# Side-chain replacements in a minibinder against NADH-quinone oxidoreductase subunit 2

The target was NADH-quinone oxidoreductase subunit 2 from Clostridia, and the binder was a 72-residue minibinder.

Target sequence: MDELERERKSEEILAYYGGMDNRGGQELIVALLRELQDIYGCITAGVIERAAAVTGVKPSFIRALVRMYPTLKEAAFLHDIVVCMGKACADQGGRDILSFLQKVLKVRRNGISRDGKVRVRTQSCLKHCGTAPNLLIDGKLYTGVDEEMLTGVLKNQFHLGL

Starting binder sequence, the first template: DFEFFEEVEEIIKYNDDLEDLKIALKELIEYYYEQKEYFEEYPSEEFVKYFFDRFYIYMNILLLLIEEKENQ

Predicted complex (target, then binder):
């Protein structure tokens, strides 16, 4: 979808929701955000400002909704990797695994890979410290992780050109 | 009581002043404990679920808004 088509479709959606009597209702705002996310891939600052203007609520309220709803994405990524960096996990290979992912994916300061497809972040406890290194890949737990296993996932499941 | 939740909604949607947000959070917590005593005496599973779902939603939104304001 090119930029002109994207803008026209988004204007159509914004007009539809802005014309509703209950346009400031939480469920309607979430529905609006989901439709805009389908167009743009994520909920950008621009999407938030436009949604706020049409619904009459503060942008801060919309930012809070985006953080509360797991299906609303702050960035356009396809895959989410969470590395356990609790003290035990970090000392037992977690730091090495995080460093490997950051180098291979060329992760930027915002935690997103250079190609935009993968978010890499950390969490202090995944409740499985006895099997370190541990990580979540798209919400699924992987234990005893090494570089060979991760390379396989990146190439075969994420279809990345490594 | 929907009327109290409407007051909280007004604040979180249209008024993001830090002091008003803090007052709303305090009042929401006080309201929770008042309703908890009532529901312990007169339980209704469906009504109790509706109330606590709304309480947790608004409490989380208020906490997020306060955090954002304090970090500015």
């Amino acid at each position: 979808m090119d930029e002109l088509e994207r803008e026209r479709k988004s204007e159509e959606i914004l007009a539809y929701y802005g014309g509703m009597d209950n346009r400031g209702g939480q469920e309607l705002i979430v529905a609006l955000l989901r439709e805009l996310q389908d167009i743009y891939g994520c909920i950008t600052a621009g999407v938030i400002e436009r949604a706020a203007a049409v619904t009459g609520v503060k942008p801060s309220f919309i930012r809070a909704l985006v953080r509360m709803y797991p299906t609303l994405k702050e960035a356009a990524f396809l895959h989410d990797i969470v590395v356990c960096m609790g003290k035990a996990c970090a000392d037992q290979g977690g730091r090495d695994i995080l460093s490997f992912l950051q180098k291979v994916l060329k992760v930027r300061r915002n935690g997103i890979s250079r190609d935009g497809k993968v978010r890499v972040r950390t969490q202090s406890c995944l409740k499985h410290c006895g099997t370190a290194p541990n990580l979540l890949i798209d919400g699924k737990l992987y234990t005893g992780v090494d570089e060979e296993m991760l390379t396989g996932v990146l190439k075969n499941q994420f279809h990345l050109g490594l | 009581d929907f009327e109290f939740f409407e007051e909280v909604e007004e604040i979180i949607k249209y008024n993001d002043d830090l002091e008003d947000l803090k007052i709303a959070l305090k009042e929401l917590i006080e309201y929770y404990y008042e309703q908890k005593e009532y529901f312990e005496e007169y339980p209704s599973e469906e009504f109790v679920k509706y109330f606590f779902d709304r309480f947790y939603i608004y409490m989380n939104i208020l906490l997020l808004l306060i955090e954002e304001k304090e970090n500015q």

All structures were computed, as was every verdict on whether a replacement strengthened, weakened or preserved binding; nothing here was measured.

## 1. I12→V/N60→L/E67→N

For I12→V/N60→L/E67→N, predicted binding to the target was lower. In the template, I12 on the binder's first helix lay against target F61, and N60 on the third helix lay against target M68. E67, also on the third helix, had no lasting contact with the target. The mutant's placement was not reliable enough for its new contacts to be read, so the loss could not be assigned to any one of the three replacements. The template was kept.

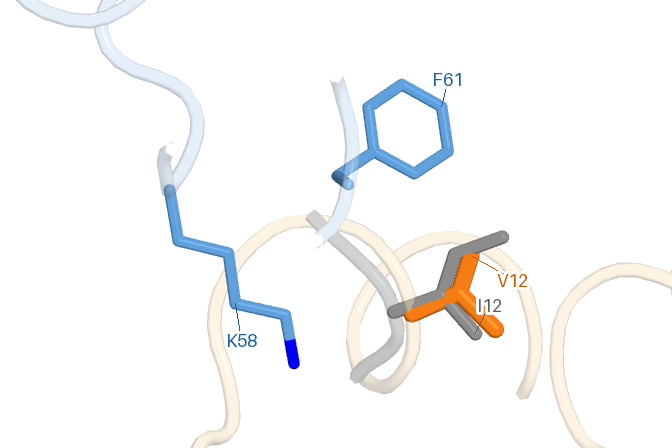
Close-up of I12→V, with the old side chain in gray, the new one in orange and target residues K58 and F61 in blue. Dashes in these pictures mark polar contacts in a single prediction; the discussion ignores those that don't recur across predictions.

## 2. I12→V

I12→V, tested alone, was predicted to bring no change in binding. The template's isoleucine packed against target F61, and the valine did the same. Both side chains are branched and nonpolar, which probably explains why the shorter one served about as well against an aromatic ring. The template was left as it was, with I12 in place.

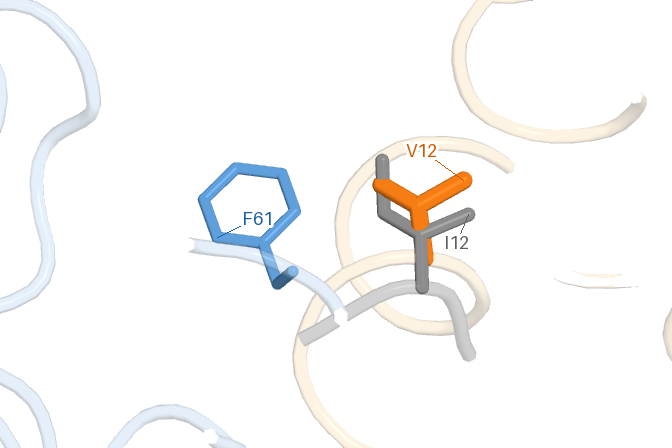
Close-up of I12→V beside target residue F61.

## 3. E67→W

E67→W was a large predicted loss for binding. The glutamate sat on the third helix without a steady target contact, so no established interaction was visibly given up. The mutant had no dependable pose, and the contacts therefore do not explain the result. The replacement did exchange a small, negatively charged side chain for a large aromatic one at a position near target R67, a change that may have been hard to accommodate. The template stood.

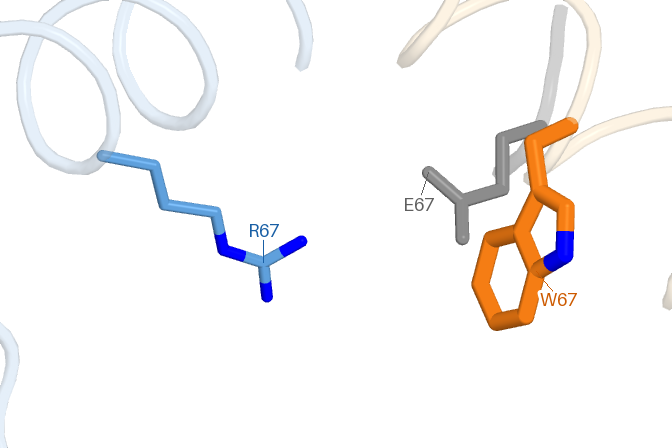
Close-up of E67→W, with target residue R67 drawn.

## 4. K13→Y

The replacement was K13→Y, and its expected effect on the binder's hold on the target was a much looser one. K13, on the first helix, was a busy residue in the template. Its side chain hydrogen-bonded to the backbone of target G24 and packed on V57 and F61, while its own backbone was hydrogen-bonded to that of target K58. No trustworthy arrangement emerged for the tyrosine. A plausible reason for the loss is that a rigid aromatic ring cannot stand in for a long, flexible, charged chain. K13 was retained.

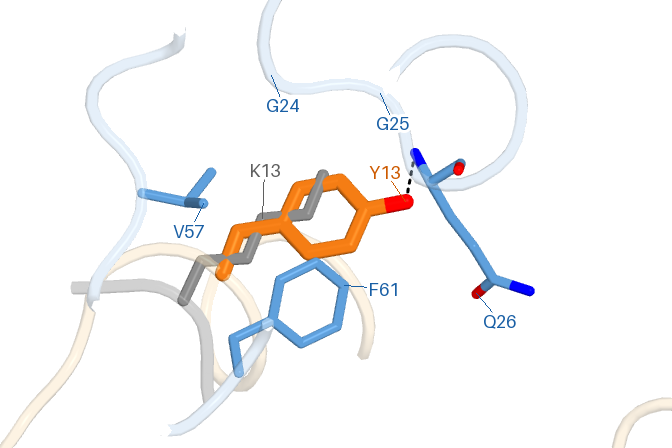
Close-up of K13→Y, with target residues G24, G25, Q26, V57 and F61.

## 5. K13→L/N60→A/L65→Q

With K13→L/N60→A/L65→Q in place, the binder was predicted to underperform the template. This time the contacts could be read. L13 still packed on target V57 and F61 and kept the backbone pairing with K58, but the side-chain hydrogen bond to G24 was gone, as leucine has no polar group to make one. A60 still touched M68. Q65 stayed against target S60 and added hydrogen bonds to S60 and K58. The new polar contacts evidently did not compensate, and the lost G24 bond is a likely contributor, though the three replacements were not separated. The template did not change.

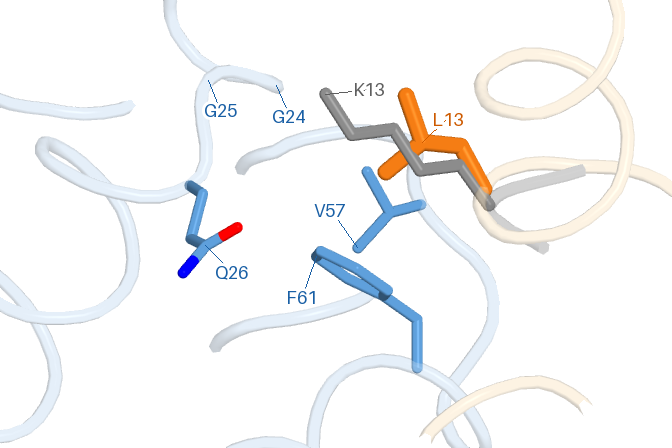
Close-up of K13→L, with target residues G24, G25, Q26, V57 and F61.

## 6. F4→I

For F4→I, predicted binding to the target was steady. F4 lies on the first helix and made no lasting contact with the target, and neither did the isoleucine. Both side chains are nonpolar, so the exchange probably disturbed little within the binder itself. The replacement was not carried forward.

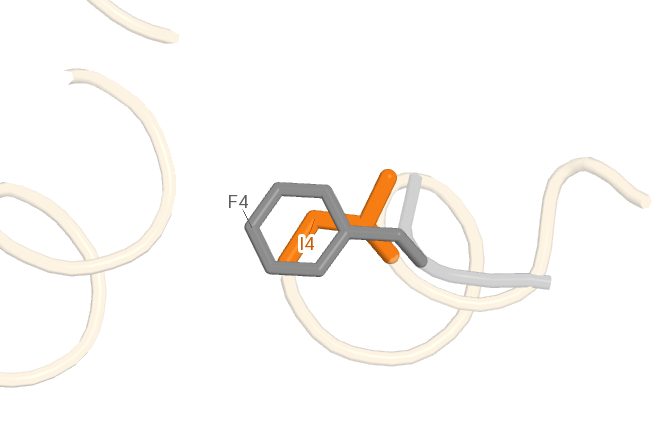
Close-up of F4→I, with the old binder laid onto the new pose and no target residue near enough to be drawn.

## 7. N60→H/I61→A/E68→Q

N60→H/I61→A/E68→Q was predicted to give a much worse binder. All three positions are on the third helix and all touched the target in the template: N60 packed on M68, I61 on F61 and M68, and E68 formed a salt bridge with R63. The mutant's pose was too uncertain to show what replaced these contacts. Alanine offers far less nonpolar surface than isoleucine, and glutamine lacks the charge needed for a salt bridge, so either change may have contributed. Their shares remain unknown. The template was kept.

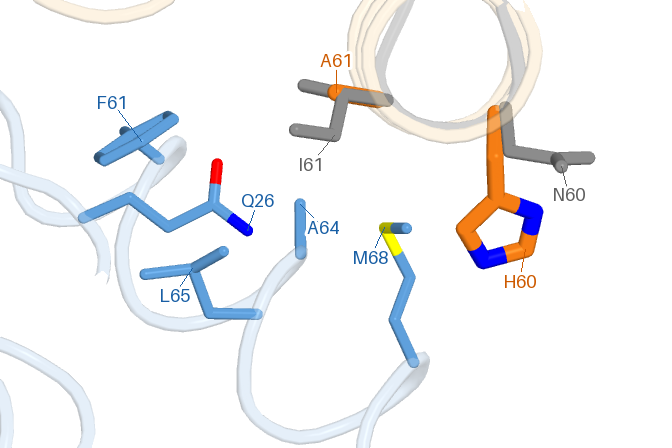
Close-up of N60→H and I61→A, with the mutant laid onto the earlier design's pose and target residues Q26, F61, A64, L65 and M68 drawn.

## 8. K13→L/Y14→N/R54→Y

K13→L/Y14→N/R54→Y was a large predicted loss for binding. Two of the replacements altered neighbouring contact residues on the first helix: K13, with its bond to G24 and its packing on V57 and F61, and Y14, whose ring rested on target G56 and V57. R54, on the third helix, had no steady target contact at this stage. No reliable pose was obtained. Removing a charged side chain and an aromatic one from the same patch could account for the drop, but the replacements were tested only together here. The template remained in use.

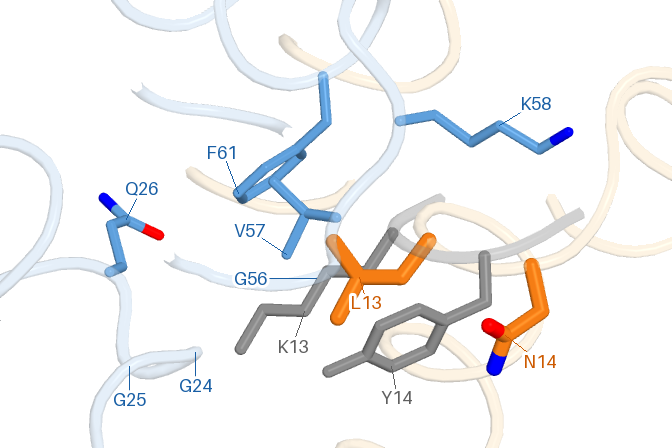
Close-up of K13→L and Y14→N, with the mutant laid onto the earlier design's pose and target residues G24, G25, Q26, G56, V57, K58 and F61 drawn.

## 9. K13→I

The replacement was K13→I, and the binder's hold on the target was expected to become much looser. With no other change present, the loss belonged to position 13 alone. Isoleucine is nonpolar and cannot supply the side-chain hydrogen bond that lysine made to the backbone of G24, which is the likeliest reason for the result. The new contacts themselves could not be read with confidence. K13 again stayed in the template.

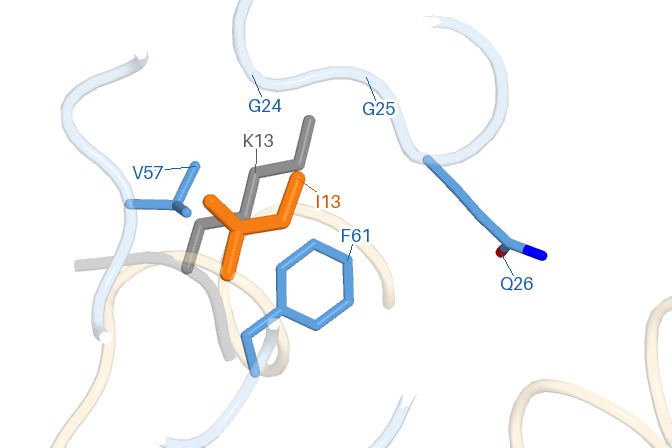
Close-up of K13→I, with target residues G24, G25, Q26, V57 and F61.

## 10. I57→F

With I57→F in place, the binder was predicted to outperform the template by a wide margin. I57, on the third helix, had only grazed target Q26 and M68. The phenylalanine packed firmly on both and also reached L65, while the neighbouring I61 gained contact with A64. The larger aromatic side chain probably covered more of this largely nonpolar patch. F57 was carried forward, and this mutant became the new template.

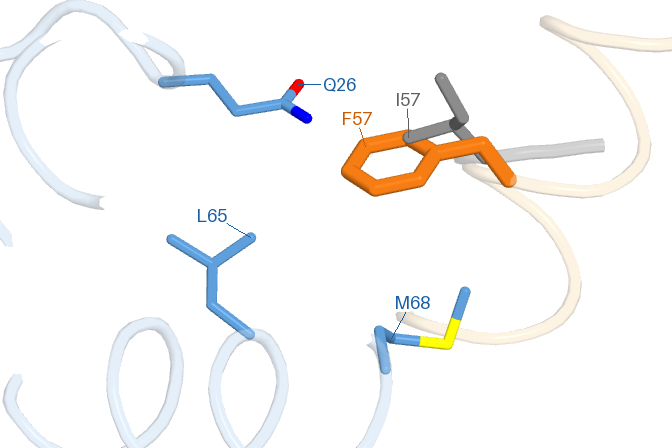
Close-up of I57→F, with target residues Q26, L65 and M68.

## 11. K13→Q/Y14→A/I61→V

For K13→Q/Y14→A/I61→V, made on the F57 template, predicted binding to the target was lower. Q13 bonded to the backbone of K58 and still packed on V57, but it lost the G24 bond and the contact with F61. A14 did little more than graze K58, where Y14 had packed on G56 and V57. V61 kept F61 and M68 but dropped A64. Elsewhere, R54 gained a hydrogen bond to Q26 and F57 gained packing on F61. These gains apparently did not offset the smaller contact surface, although no single replacement can be held responsible. The F57 template was kept.

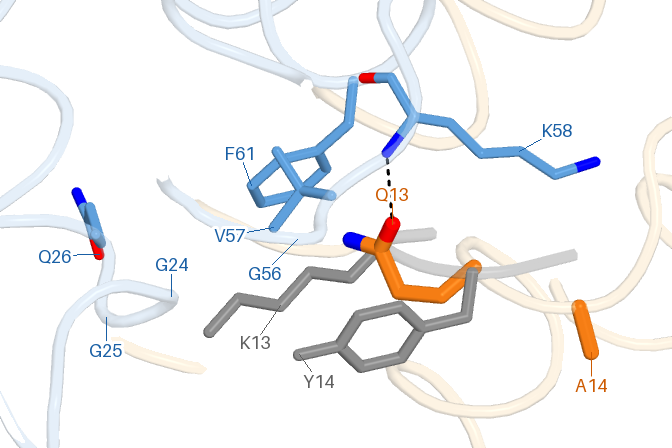
Close-up of K13→Q and Y14→A, with target residues G24, G25, Q26, G56, V57, K58 and F61.

## 12. F47→Y

F47→Y was predicted to give a much worse binder. F47 lies on the third helix and had no lasting contact with the target, and the mutant's pose was unreliable, so the interface offers no explanation. Tyrosine differs from phenylalanine only by a polar hydroxyl group. One possibility is that this group was poorly tolerated inside the binder, but the contacts cannot test that idea. F47 was retained.

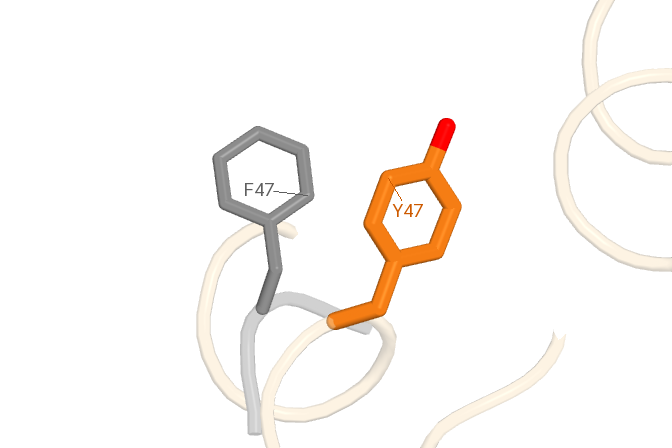
Close-up of F47→Y, with the mutant laid onto the earlier design's pose and no target residue near enough to be drawn.

## 13. F5→L/I12→V/L21→Y

F5→L/I12→V/L21→Y was a predicted gain for binding. L5 on the first helix made no steady target contact, just like the phenylalanine before it. V12 kept its place against F61, and Y21 on the second helix came just within reach of S60. Larger differences appeared at positions that had not been altered: R54 hydrogen-bonded to Q26, F57 also packed on F61, and E67 formed a salt bridge with target R67. The benefit may have come through these shifts, but the three replacements were not separated. All three were carried forward into the new template, alongside F57.

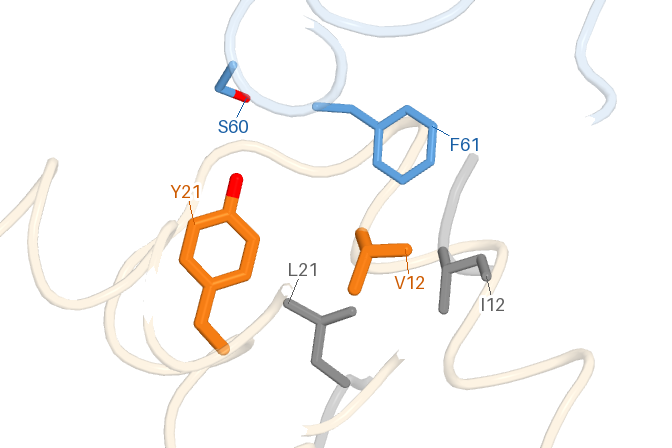
Close-up of I12→V and L21→Y, with target residues S60 and F61.

## 14. Y14→N

The replacement was Y14→N, and the binder's hold on the target was expected to become looser. The tyrosine had packed on G56 and V57 in the target loop. The asparagine only skimmed G56, V57 and K58. Its small, polar side chain probably covers this loop less well than an aromatic ring does. Y14 was kept.

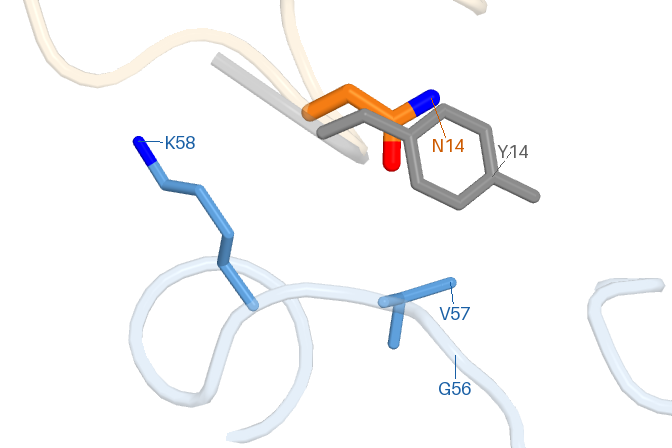
Close-up of Y14→N, with target residues G56, V57 and K58.

## 15. V12→E/I61→W/E67→A

With V12→E/I61→W/E67→A in place, the binder was predicted to fall far below the template. V12 had packed on F61, I61 on F61, A64 and M68, and E67 had formed a salt bridge with R67. The mutant's pose could not be trusted, so the fate of these contacts is unknown. The set placed a charge where a nonpolar side chain had met F61, put a much bulkier group at position 61 and removed the charge at position 67. Any of these could have done harm. None was carried forward.

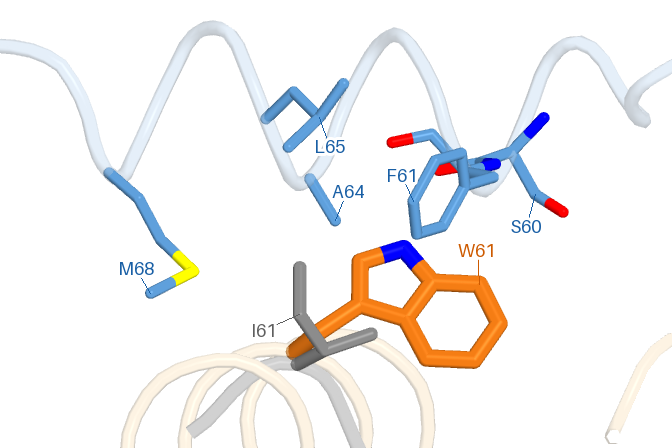
Close-up of I61→W, with the mutant laid onto the earlier design's pose and target residues S60, F61, A64, L65 and M68 drawn.

## 16. L64→K/E67→G/E68→Y

For L64→K/E67→G/E68→Y, predicted binding to the target was much lower. K64 still packed on A64, R67 and M68. G67 touched nothing steadily, which ended the salt bridge with R67. Y68 packed on R63, A64 and R67 and hydrogen-bonded to R67, but could not keep the salt bridge with R63. Together the replacements removed two negative charges and added a positive one beside two target arginines, a probable source of the loss. The template was unchanged.

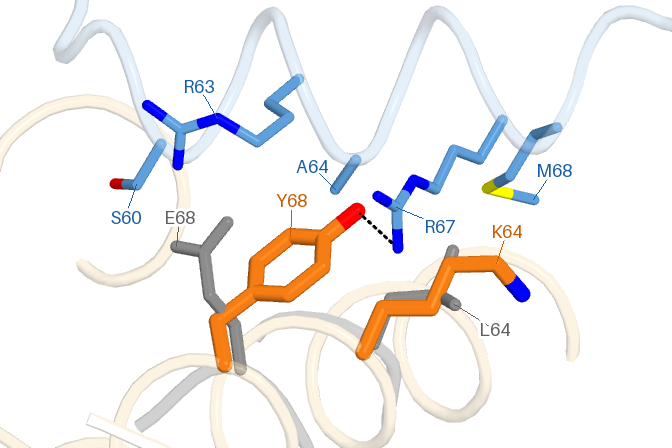
Close-up of L64→K and E68→Y, with target residues S60, R63, A64, R67 and M68.

## 17. I61→L

I61→L was predicted to give a worse binder. The leucine packed on the same three target residues as the isoleucine: F61, A64 and M68. The differences lay around it, where F57 lost its contact with F61, N60 lost M68 and L64 lost R67. The two side chains are equal in size and differ only in where they branch, so shape probably matters at this position. I61 was retained.

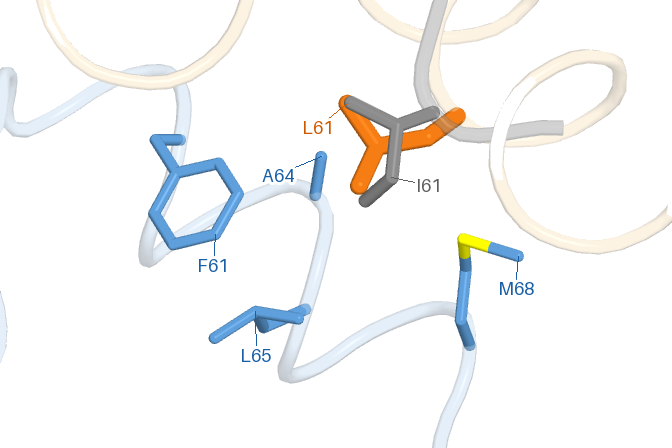
Close-up of I61→L, with target residues F61, A64, L65 and M68.

## 18. L64→Q

L64→Q was a predicted loss for binding. L64 had packed on A64, R67 and M68. Q64 packed on A64 alone, and its side chain hydrogen-bonded to that residue's backbone. The salt bridge between binder E67 and target R67 also disappeared. One new polar contact evidently did not make up for the nonpolar packing and the ion pair. L64 stayed in the template.

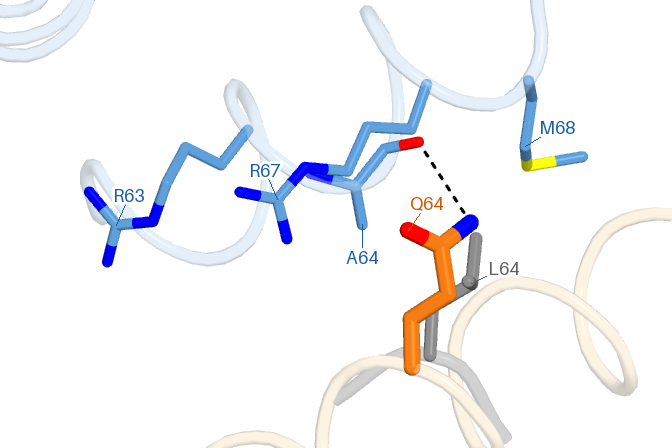
Close-up of L64→Q, with target residues R63, A64, R67 and M68.

## 19. E67→F

The replacement was E67→F, and the binder's hold on the target was expected to become looser. The phenylalanine found no steady partner, and the salt bridge with R67 was lost. E68 picked up a salt bridge with R67, but L64 no longer packed on that arginine. An uncharged ring cannot pair with arginine as glutamate does, which probably accounts for much of the loss. E67 was kept.

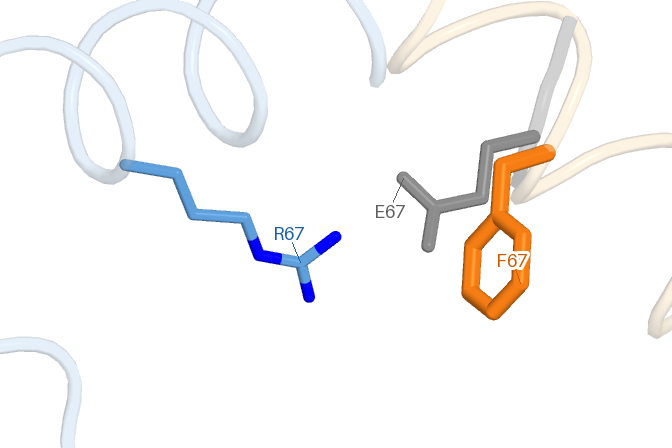
Close-up of E67→F, with target residue R67.

## The best design

The best design was therefore the mutant from section 13, which carries F5→L, I12→V, L21→Y and I57→F relative to the starting binder. It was predicted to bind far better than that starting point, and its modelled interface was confident.

Final binder sequence: DFEFLEEVEEIVKYNDDLEDYKIALKELIEYYYEQKEYFEEYPSEEFVKYFFDRFYFYMNILLLLIEEKENQ

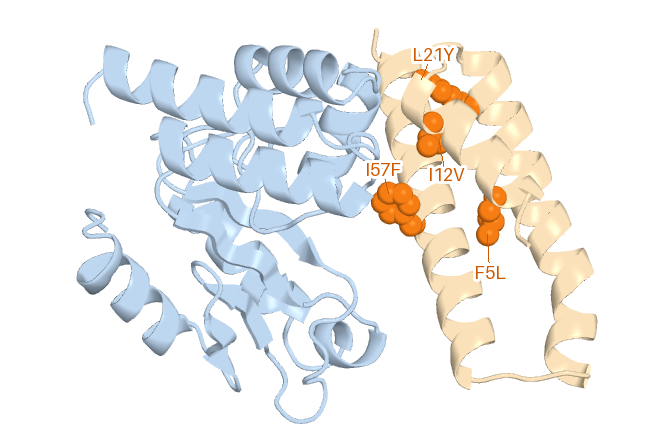
The whole final complex, with the target in pale blue, the binder in pale orange and the side chains that differ from the start shown as orange spheres.

## What this target wants from a binder

The predictions favor a binder that covers the nonpolar patch around target F61, A64, L65 and M68, and that meets the surrounding polar and charged groups with matching chemistry. Position 57 gave the clearest single improvement: a large aromatic side chain there was strongly preferred to isoleucine. Position 61 favors isoleucine. Leucine alone was worse, and alanine, valine and tryptophan appeared only in mutants that lost for reasons that could not be separated. Position 64 favors leucine over glutamine, and lysine there was part of a much weaker combination. Position 12 accepts isoleucine or valine against F61, while glutamate was tried only in a losing set.

On the first helix, lysine at position 13 is strongly favored. Tyrosine and isoleucine each cost a great deal on their own, and leucine and glutamine occurred only in losing combinations. Tyrosine at position 14 suits the G56–V57 loop better than asparagine; alanine there was not isolated.

Near target R63 and R67, the predictions favor acidic side chains. At position 67, both aromatic replacements tested alone were worse. At position 68, glutamate was changed only in losing combinations, so its value is likely but unproven even within the model. Asparagine at position 60 and leucine at position 65 were likewise never tested alone.

What to avoid, then, is giving up the lysine at 13, trading nonpolar packing for an isolated hydrogen bond, or removing negative charge beside the arginines. Residues away from the target also need care: F4→I was harmless, yet F47→Y was predicted to be very costly, for reasons the interface does not reveal.